The target is COMM domain-containing protein 9: MAALTAEHFVALQSLLKASSKDVVRQLCQESFSSSCLDSESLLDKTCSSLSVPQGEAAQLLQALHHFTRLVAFRDLSSAEAILALFPENFHQNLKNLLTKIIVEHISTWRAEAQANQISLPRLVDLDWRVDIKTSSDNISRMAVPTCLLQMKIQEDPSLCGEKPSISAVTMELSKETLDTMLDGLGRIRDQLSAVANK

The starting nanobody, numbered sequentially rather than by an antibody scheme: EVQLVESGGGLVQAGGSLRLSCAASGFTGSIDQMTWYRQAPGKEREWVAAIDDDDDILYADSVKGRFTISRDNSKNTVYLQMNSLKPEDTAVYYCNVYVWDKDNPGNDYWGQGTQVTVSS

Computed backbone of the complex, before any changes:
């Protein structure tokens, strides 16, 4: 996972404008769990809770999301390991508070991340058609059936601050390639069914 | 008004012990952390130890195992028990209280400090 930058640590110090440590704790939890789908609501809440401009709140939330995800990814559960992440000029009382919050929540955050698979794109729609490709540019003519497959993939909305993006990937498949994919997908489906009997 | 009163400083020989105390009064916001810092002549102020309102404790590496931070049941008095003192521990020791209050600039409150001198 990408390391935290100096800009991230500067942004985190906006938390010093919070009226209570409970506000800081709530922002950590909400930023860990947030998606781009809900980020506008969280942004407005952050602006009012800290009395800061939207730009500053957005940078804070991005830094906080990255920070909480990084510590969960690396499973940094000891206070010593977490304190070592901060630069030497970081505000000491805030550093101590953030360290405590992480130690309190890291187990829950790891379980939530595993259950939700939030960092992975997901397939939301599938469409296809069969085309016939012909070539008339040489002495022989050839009609080749092909499958045009379109997948609509929803990207992870984290860090965007707007509605989740859906991208389309279009691919051309020969019958041989399609048969190979169906065989592989069939085996995956069977394995999932065996695991999901709980 | 907010008041932080440190006491317990003094002159002690190397290997000796001192107990500092800091009484805090007059706060209108939530006290999150009560903290000790120190500043040796010609050096920057450095963090020593912190205790929060849940009795969670952190120490700087330079004092770990030699110093013990604690507070009384009122949660408004913090102590620093300093054992196995070294001449390098010579400094003015400051009590700090941090309050999460966006309406007041300078959320840190500092005492005037108490001198600790460790002779060789």
């Amino acid at each position: 996972m990408a390391a935290l930058t100096a800009e991230h640590f500067v942004a985190l110090q906006s938390l010093l404008k919070a009226s209570s440590k409970d506000v800081v704790r709530q922002l950590c939890q909400e930023s860990f769990s947030s998606s781009c789908l809900d980020s506008e609501s969280l942004l407005d809440k952050t602006c009012s809770s800290l009395s800061v401009p939207q730009g500053e709140a957005a940078q804070l939330l991005q830094a906080l999301h990255h920070f909480t995800r990084l510590v969960a990814f690396r499973d940094l559960s000891s206070a010593e390991a977490i304190l070592a992440l901060f630069p030497e000029n970081f505000h000491q009382n805030l550093k101590n508070l953030l360290t405590k919050i992480i130690v309190e929540h890291i187990s829950t955050w790891r379980a939530e991340a595993q259950a939700n698979q939030i960092s992975l794109p997901r397939l939301v729609d599938l469409d296809w058609r069969v085309d016939i490709k012909t070539s008339s540019d040489n002495i022989s003519r050839m009609a080749v059936p092909t499958c045009l497959l379109q997948m609509k993939i929803q990207e992870d909305p984290s860090l965007c601050g707007e509605k989740p993006s859906i991208s389309a990937v279009t691919m051309e498949l020969s019958k041989e390639t399609l048969d190979t994919m169906l065989d592989g997908l069939g085996r995956i489906r069977d394995q999932l069914s065996a695991v999901a009997n709980k | 008004e907010v008041q932080l009163v440190e006491s317990g400083g003094g002159l002690v020989q190397a290997g000796g012990s001192l107990r500092l105390s800091c009484a805090a009064s007059g706060f209108t916001g939530s006290i999150d952390q009560m903290t000790w810092y120190r500043q040796a002549p010609g050096k920057e102020r450095e963090w020593v130890a912190a205790i929060d309102d849940d009795d969670d404790i952190l120490y700087a590496d330079s004092v770990k195992g030699r110093f013990t931070i604690s507070r009384d049941n009122s949660k408004n008095t913090v102590y620093l028990q300093m054992n196995s003192l070294k001449p390098e521990d010579t400094a003015v020791y400051y009590c700090n209280v941090y309050v999460w209050d966006k309406d007041n600039p300078g959320n840190d409150y500092w005492g005037q400090g108490t001198q600790v001198t460790v002779s060789s």

All structures and outcomes here are computed predictions, and none has been tested in the laboratory.

The first variant, p.Leu58Phe + p.Trp100Phe, leaves predicted binding about level with the starting design, which remains the reference. In CDR2, Phe58 rests against target Asn96 as leucine did. In CDR3, the smaller ring at 100 gives up target Leu16 and Val24 but gains Ser19 and keeps Ala18, Ser20, Lys21 and Leu97, suggesting that tryptophan's full bulk is unnecessary.

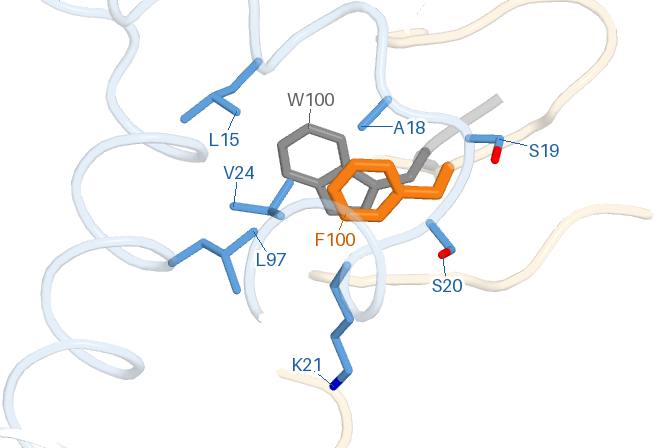
The p.Trp100Phe change, with the old side chain gray, the new one orange and target residues, including Ala18, Lys21 and Leu97, blue. Dashes in these pictures mark polar contacts in a single prediction; the discussion ignores those that don't recur across predictions.

With p.Asp32Leu + p.Asn96Val, predicted binding is much weaker. In CDR1, Asp32's salt bridge to target Lys21 gives way to a glancing leucine contact. Binder position 96 has no steady contact before or after, so the contacts leave the size of the loss unexplained.

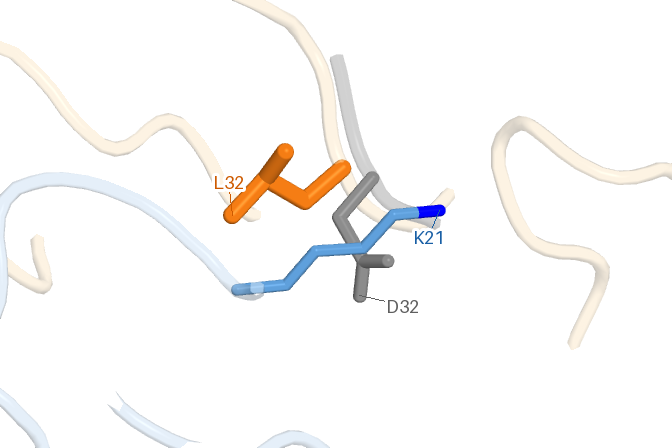
The p.Asp32Leu change beside target Lys21.

Predicted binding is stronger with p.Ile57Thr + p.Trp100Met, and this variant becomes the reference. Met100 lies against target Ala18, Ser20, Lys21 and Val24 without tryptophan's reach to Leu16 and Leu97. Binder position 57 stays off the interface, and Asp32 loses its salt bridge. Flexible methionine may fit this junction of loop and helix more comfortably, but neither change is tested alone.

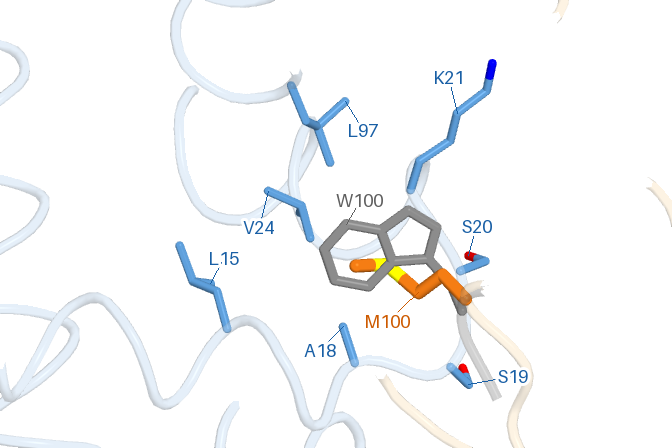
The p.Trp100Met change among target Ala18, Ser20, Lys21 and Val24.

Next, p.Leu58Asn + p.Tyr98Phe + p.Asp101Ser makes little difference to predicted binding and is not kept. Phe98 touches target Leu16, His91 and Asn93 just as tyrosine did, so the hydroxyl seems dispensable. Ser101 gains a backbone hydrogen bond with target Ser19, which may offset Asn58 leaving target Asn96 and binder Gln33 losing its hold on target Asn93.

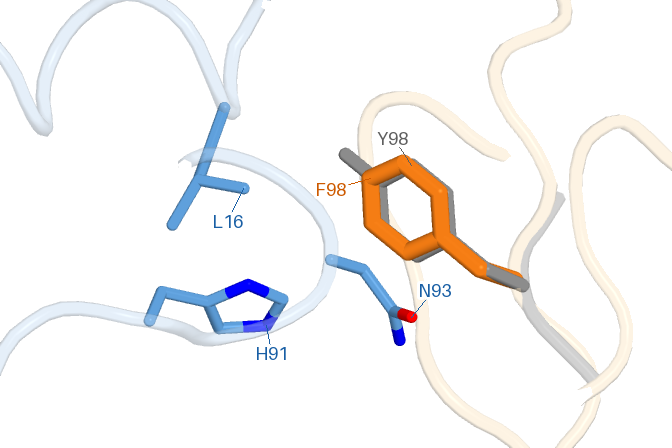
The p.Tyr98Phe change with target Leu16, His91 and Asn93.

The pair p.Asp32Leu + p.Lys102Pro gives weaker predicted binding. Leu32 now sits against target Lys21, and Pro102 retains lysine's contact with target Ser19. The losses lie elsewhere: binder Met100 leaves target Lys21 and Val24, and binder Gln33 drops its hydrogen bond to the target's Asn93 backbone. Proline's restricted backbone may be reshaping CDR3.

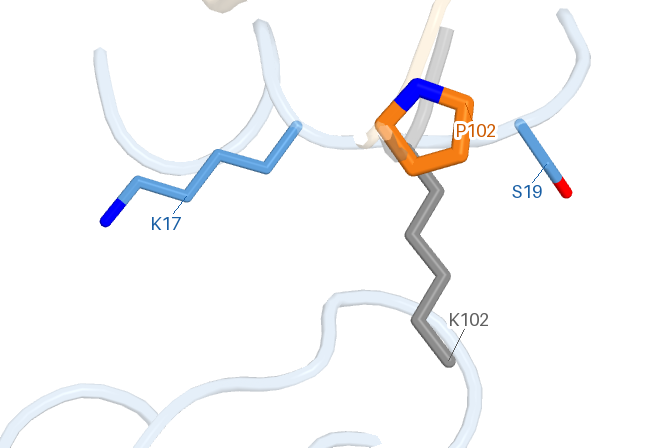
The p.Lys102Pro change near target Lys17 and Ser19, with the old binder laid onto the new pose.

For p.Asn96Phe + p.Tyr98Asp, predicted binding is far weaker, and the nanobody cannot be placed reliably. In the reference, binder Asn96 hydrogen-bonds to target Asn93, while Tyr98 covers target Leu16, His91 and Asn93. Phenylalanine cannot supply that bond, and aspartate puts a charge where a ring was packed, so either could be responsible.

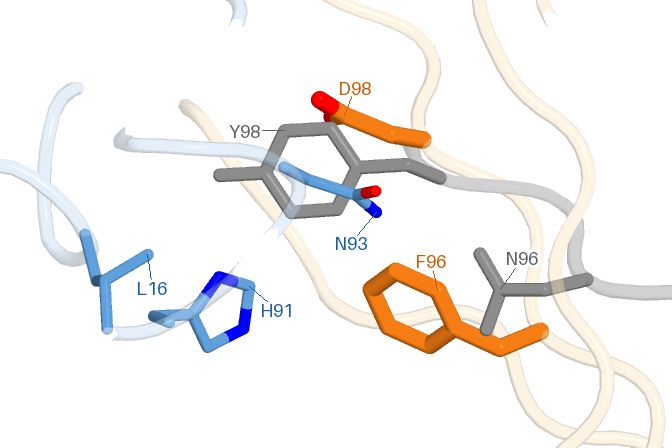
The p.Asn96Phe + p.Tyr98Asp changes with target Leu16, His91 and Asn93.

Combining p.Asp53Gly + p.Asp56Glu + p.Asn96Tyr makes predicted binding much weaker, with no trustworthy pose. The reference's Asp53 and Asp56 form salt bridges with target Lys21 and Lys100, respectively. Glycine removes one charge, glutamate moves the other outward, and tyrosine may be too large to preserve the hydrogen bond to target Asn93.

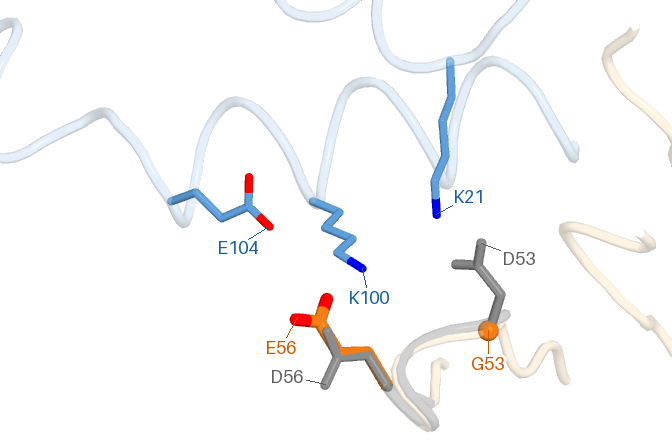
The p.Asp53Gly + p.Asp56Glu changes on the reference pose, near target Lys21, Lys100 and Glu104.

The variant p.Thr35Tyr + p.Asp101Gln + p.Asp108His is far weaker in predicted binding, and its placement is uncertain. In the reference, Thr35 hydrogen-bonds to target Asn93 and Asp108 to target His91 and Asn93, whereas Asp101 only grazes target Ala18 and Ser19. Replacing two short polar groups with rings plausibly crowds this network.

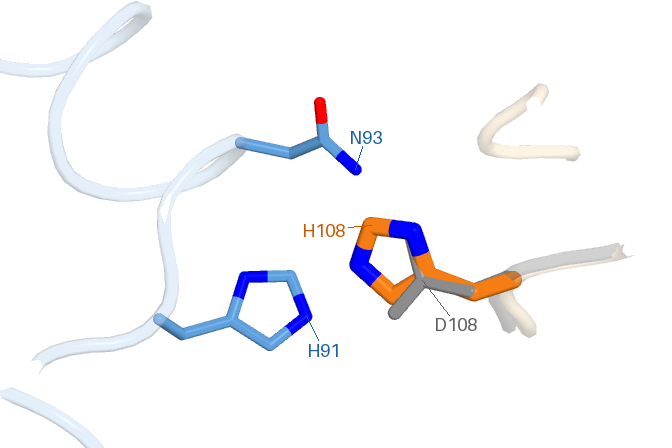
The p.Asp108His change on the reference pose, beside target His91 and Asn93.

Predicted binding is weaker after p.Asp52Glu + p.Asp56Gln. Both aspartates formed salt bridges with target Lys100. Their replacements still touch it, but the longer Glu52 pairs with target Lys21, and neutral Gln56 hydrogen-bonds to target Glu104. Binder Asp108 also loses its bond to target His91. The new partnerships apparently do not repay the lost ones.

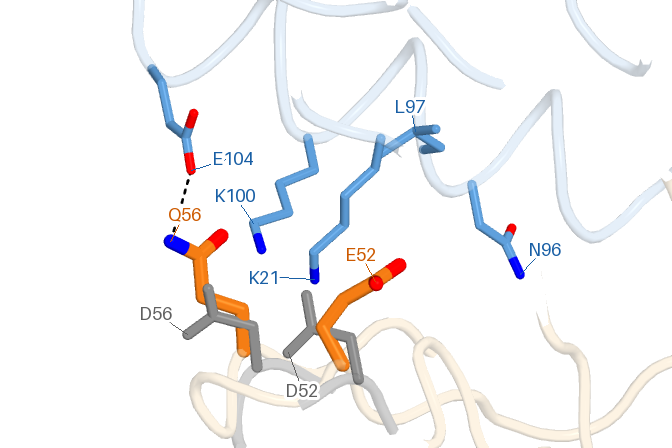
The p.Asp52Glu + p.Asp56Gln changes with target Lys21, Lys100 and Glu104.

With p.Gln33Tyr + p.Lys102His + p.Pro105Asp, predicted binding becomes much weaker. Tyr33 keeps glutamine's packing against target Asn93 and Asn96 and adds Leu97, trading the old hydrogen bonds for one to the target's Asn96 backbone. His102 still meets target Ser19, but Asp105 loses proline's contact with target Lys17. Losing proline may also loosen CDR3, though the three effects cannot be separated.

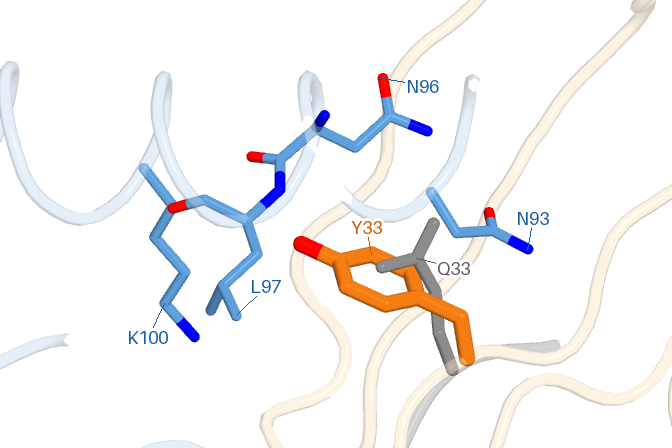
The p.Gln33Tyr change beside target Asn93, Asn96 and Leu97.

Much weaker predicted binding follows p.Asp52Ser + p.Tyr98Leu + p.Asp101Asn. Ser52 offers target Lys100 a hydrogen bond in place of a salt bridge. Leu98 reaches target Asn93 but no longer Leu16 or His91, and binder position 101 stays marginal. The missing charge and the missing flat ring are both likely costs.

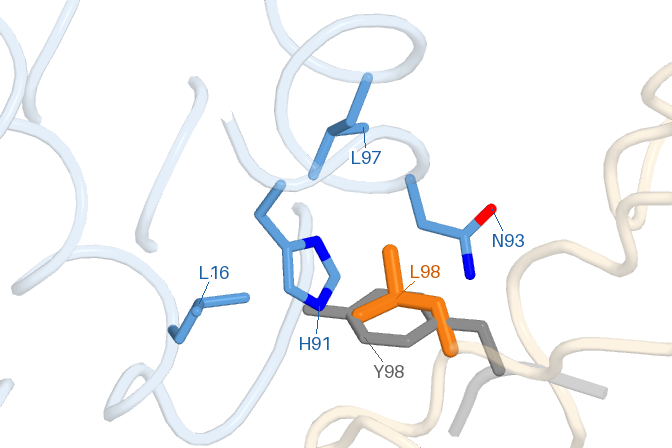
The p.Tyr98Leu change with target Leu16, His91 and Asn93.

Under p.Gln33Leu + p.Asp56Gln, predicted binding is far weaker. Leucine lacks the amide that bonded to target Asn93 and Asn96 and only skims that helix, while Gln56 loses the salt bridge to target Lys100. Binder Tyr37 gains a hydrogen bond to target Asn93, but Asp108 loses one to target His91. Two polar anchors seem to go with little in return.

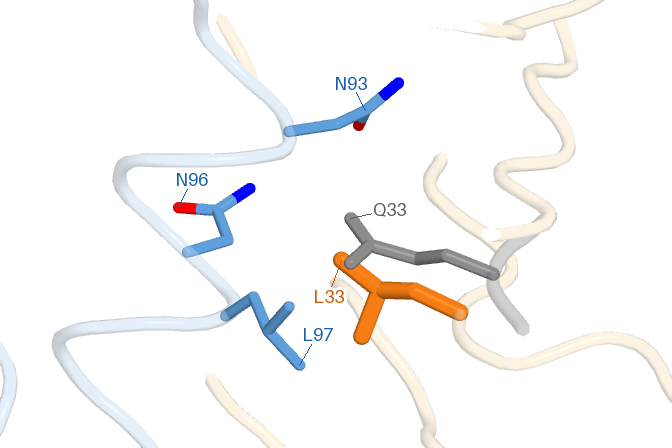
The p.Gln33Leu change near target Asn93, Asn96 and Leu97.

The combination p.Asp32Tyr + p.Asp101Gly + p.Pro105Thr yields weaker predicted binding. Tyr32 lies against target Lys21 and Leu97, where aspartate only brushed Lys21. CDR3 fares less well: Thr105 hardly reaches target Lys17, Met100 leaves target Val24, and Lys102 leaves target Ser19. Adding glycine while removing proline may make the loop too mobile.

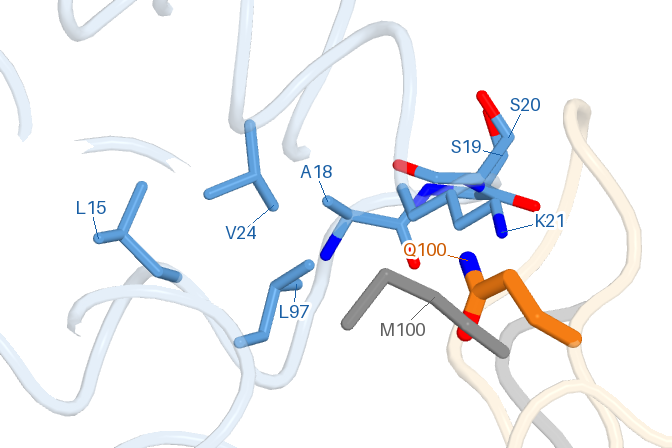
The p.Met100Gln change on the reference pose, among target Ala18, Ser20, Lys21 and Val24.

That is the outcome for the variant with Tyr32; a separate variant of the same reference, p.Asp56Glu + p.Met100Gln + p.Asp108Met, tried just before it, has much weaker predicted binding and no dependable pose. Glutamine brings a polar amide to methionine's site by target Ala18 and Val24, while Met108 cannot reproduce aspartate's hydrogen bonds to target His91 and Asn93. Both look like polarity mismatches, and Glu56 may also misalign the salt bridge to target Lys100.

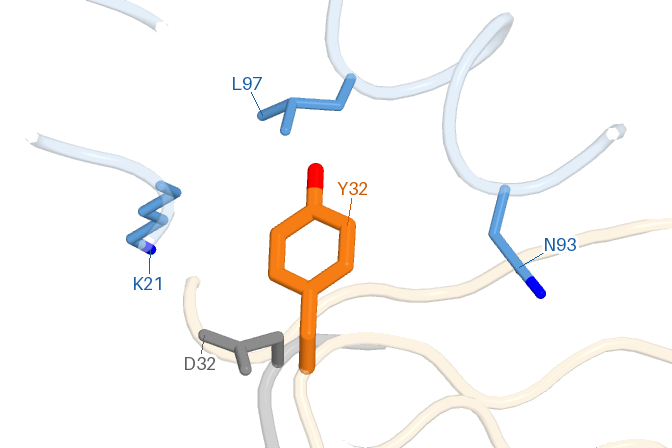
The p.Asp32Tyr change with target Lys21, Asn93 and Leu97.

With p.Asp32Leu + p.Gln33Tyr + p.Tyr98Phe, predicted binding is stronger, and all three changes enter the reference. Leu32 packs against target Lys21 and Leu97. Tyr33 spreads over target Asn93, Asn96 and Leu97 and hydrogen-bonds to the backbone of the latter two. Phe98 preserves the ring contacts, and binder Asp101 gains a backbone bond with target Ser19, although some packing is lost, including Met100's against target Lys21. Each change has appeared in a variant that was level or weaker. Leu32 and Tyr33 may cooperate to cover nonpolar target Leu97, or their earlier companions may have masked a benefit.

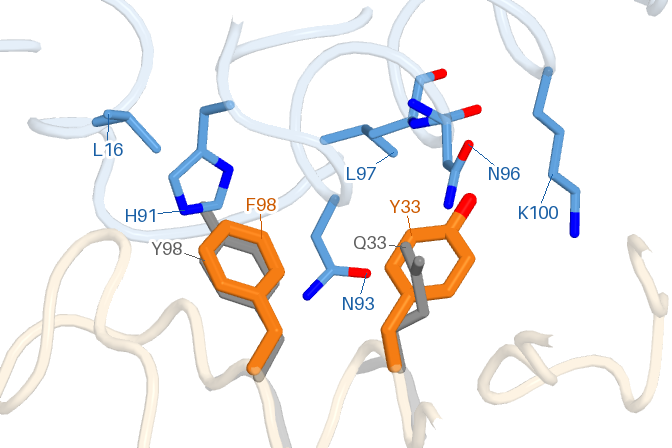
The p.Gln33Tyr + p.Tyr98Phe changes with target Leu16, His91, Asn93, Asn96 and Leu97.

Predicted binding is essentially unchanged by p.Ile31Pro + p.Asp101Ser, so the reference stands. Binder position 31 makes no steady contact either way, and Ser101 loses the backbone bond with target Ser19. Binder Asn107 takes over from Gly106 in bonding to target Leu16, suggesting that CDR3 exchanges contacts of similar worth.

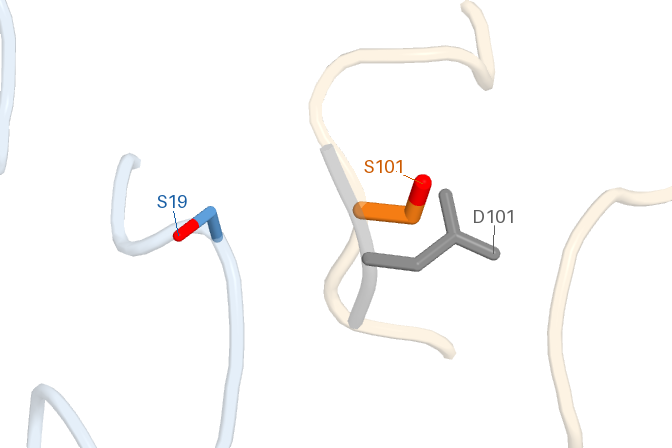
The p.Asp101Ser change beside target Ser19.

For p.Asp56Asn + p.Phe98Leu + p.Asp108Glu, predicted binding is weaker. Neutral Asn56 forfeits the salt bridge to target Lys100, and Leu98 loses target Leu16 and His91 while scarcely reaching Asn93. Glu108 keeps the hydrogen bond to target His91, but binder Leu32 and Tyr33 both shed contacts. Again, a charge and a ring are the likely losses.

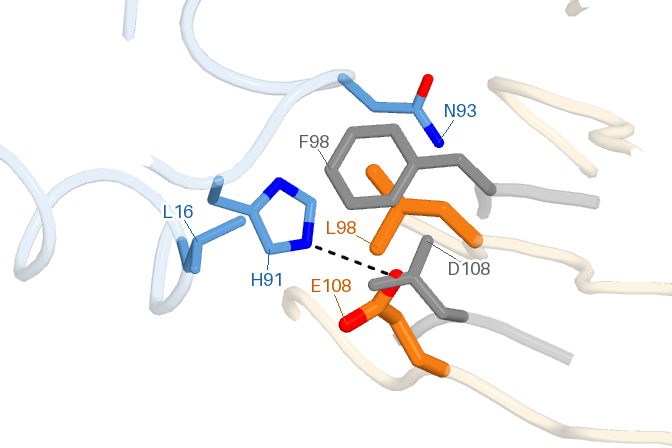
The p.Phe98Leu + p.Asp108Glu changes with target Leu16, His91 and Asn93.

Introducing p.Leu58Asn + p.Lys102Pro makes predicted binding weaker. Asn58 gives up leucine's contact with target Asn96. Pro102 sits more firmly against target Ser19 than lysine did, but binder Leu32 leaves target Leu97 and Thr35 loses its bond to target Asn93. As before, proline here accompanies losses elsewhere, consistent with a shifted fit.

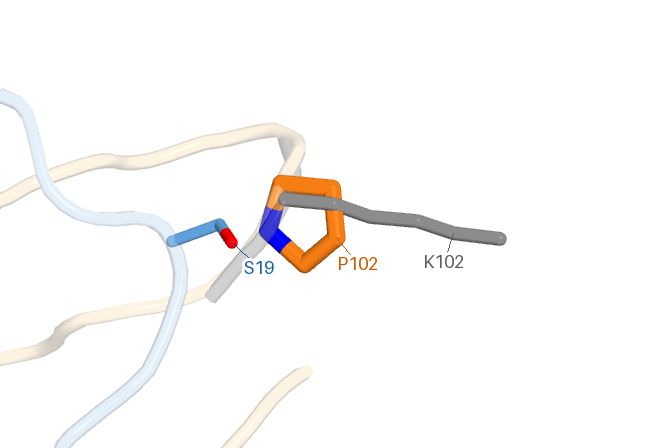
The p.Lys102Pro change beside target Ser19.

The best design carries p.Asp32Leu + p.Gln33Tyr + p.Ile57Thr + p.Tyr98Phe + p.Trp100Met. Its predicted binding is much stronger than the starting design's, and its interface is modelled with confidence.

Its sequence is: EVQLVESGGGLVQAGGSLRLSCAASGFTGSILYMTWYRQAPGKEREWVAAIDDDDDTLYADSVKGRFTISRDNSKNTVYLQMNSLKPEDTAVYYCNVFVMDKDNPGNDYWGQGTQVTVSS

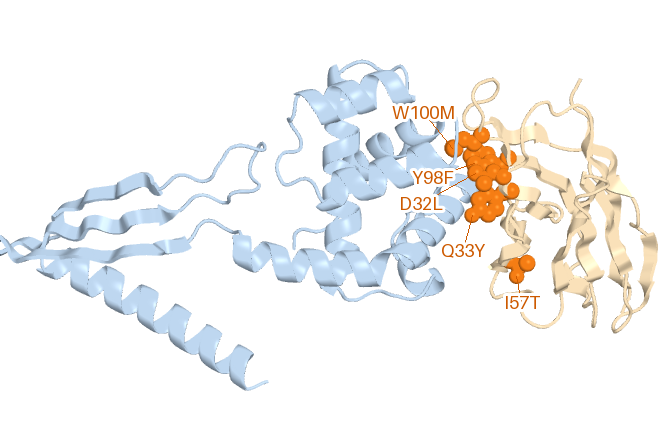
The whole final complex, with the target pale blue, the binder pale orange and side chains that differ from the start as orange spheres.

Against this target, the predictions favor an acidic CDR2, with binder Asp52, Asp54 and Asp56 around target Lys100, and Asp53 and Asp54 meeting target Lys21. They favor nonpolar cover for target Leu97 from binder Leu32 and Tyr33 together, with the tyrosine also bonding to the helix backbone. Binder position 98 does best with an aromatic ring against target Leu16, His91 and Asn93, and position 100 with a hydrophobic side chain such as methionine by target Ala18 and Val24. Short polar residues at binder Thr35, Asn96 and Asp108 supply hydrogen bonds to target Asn93 and His91, while binder Trp47, Leu58 and Pro105 add packing against target Gln92, Asn96 and Lys17, respectively.

The predictions disfavor neutralizing or lengthening the CDR2 aspartates that were varied, putting bulky groups at binder positions 35, 96 or 108, losing the ring at 98, adding proline at 102 or removing it at 105. Because every variant combines changes, each of these preferences is an inference from the pattern.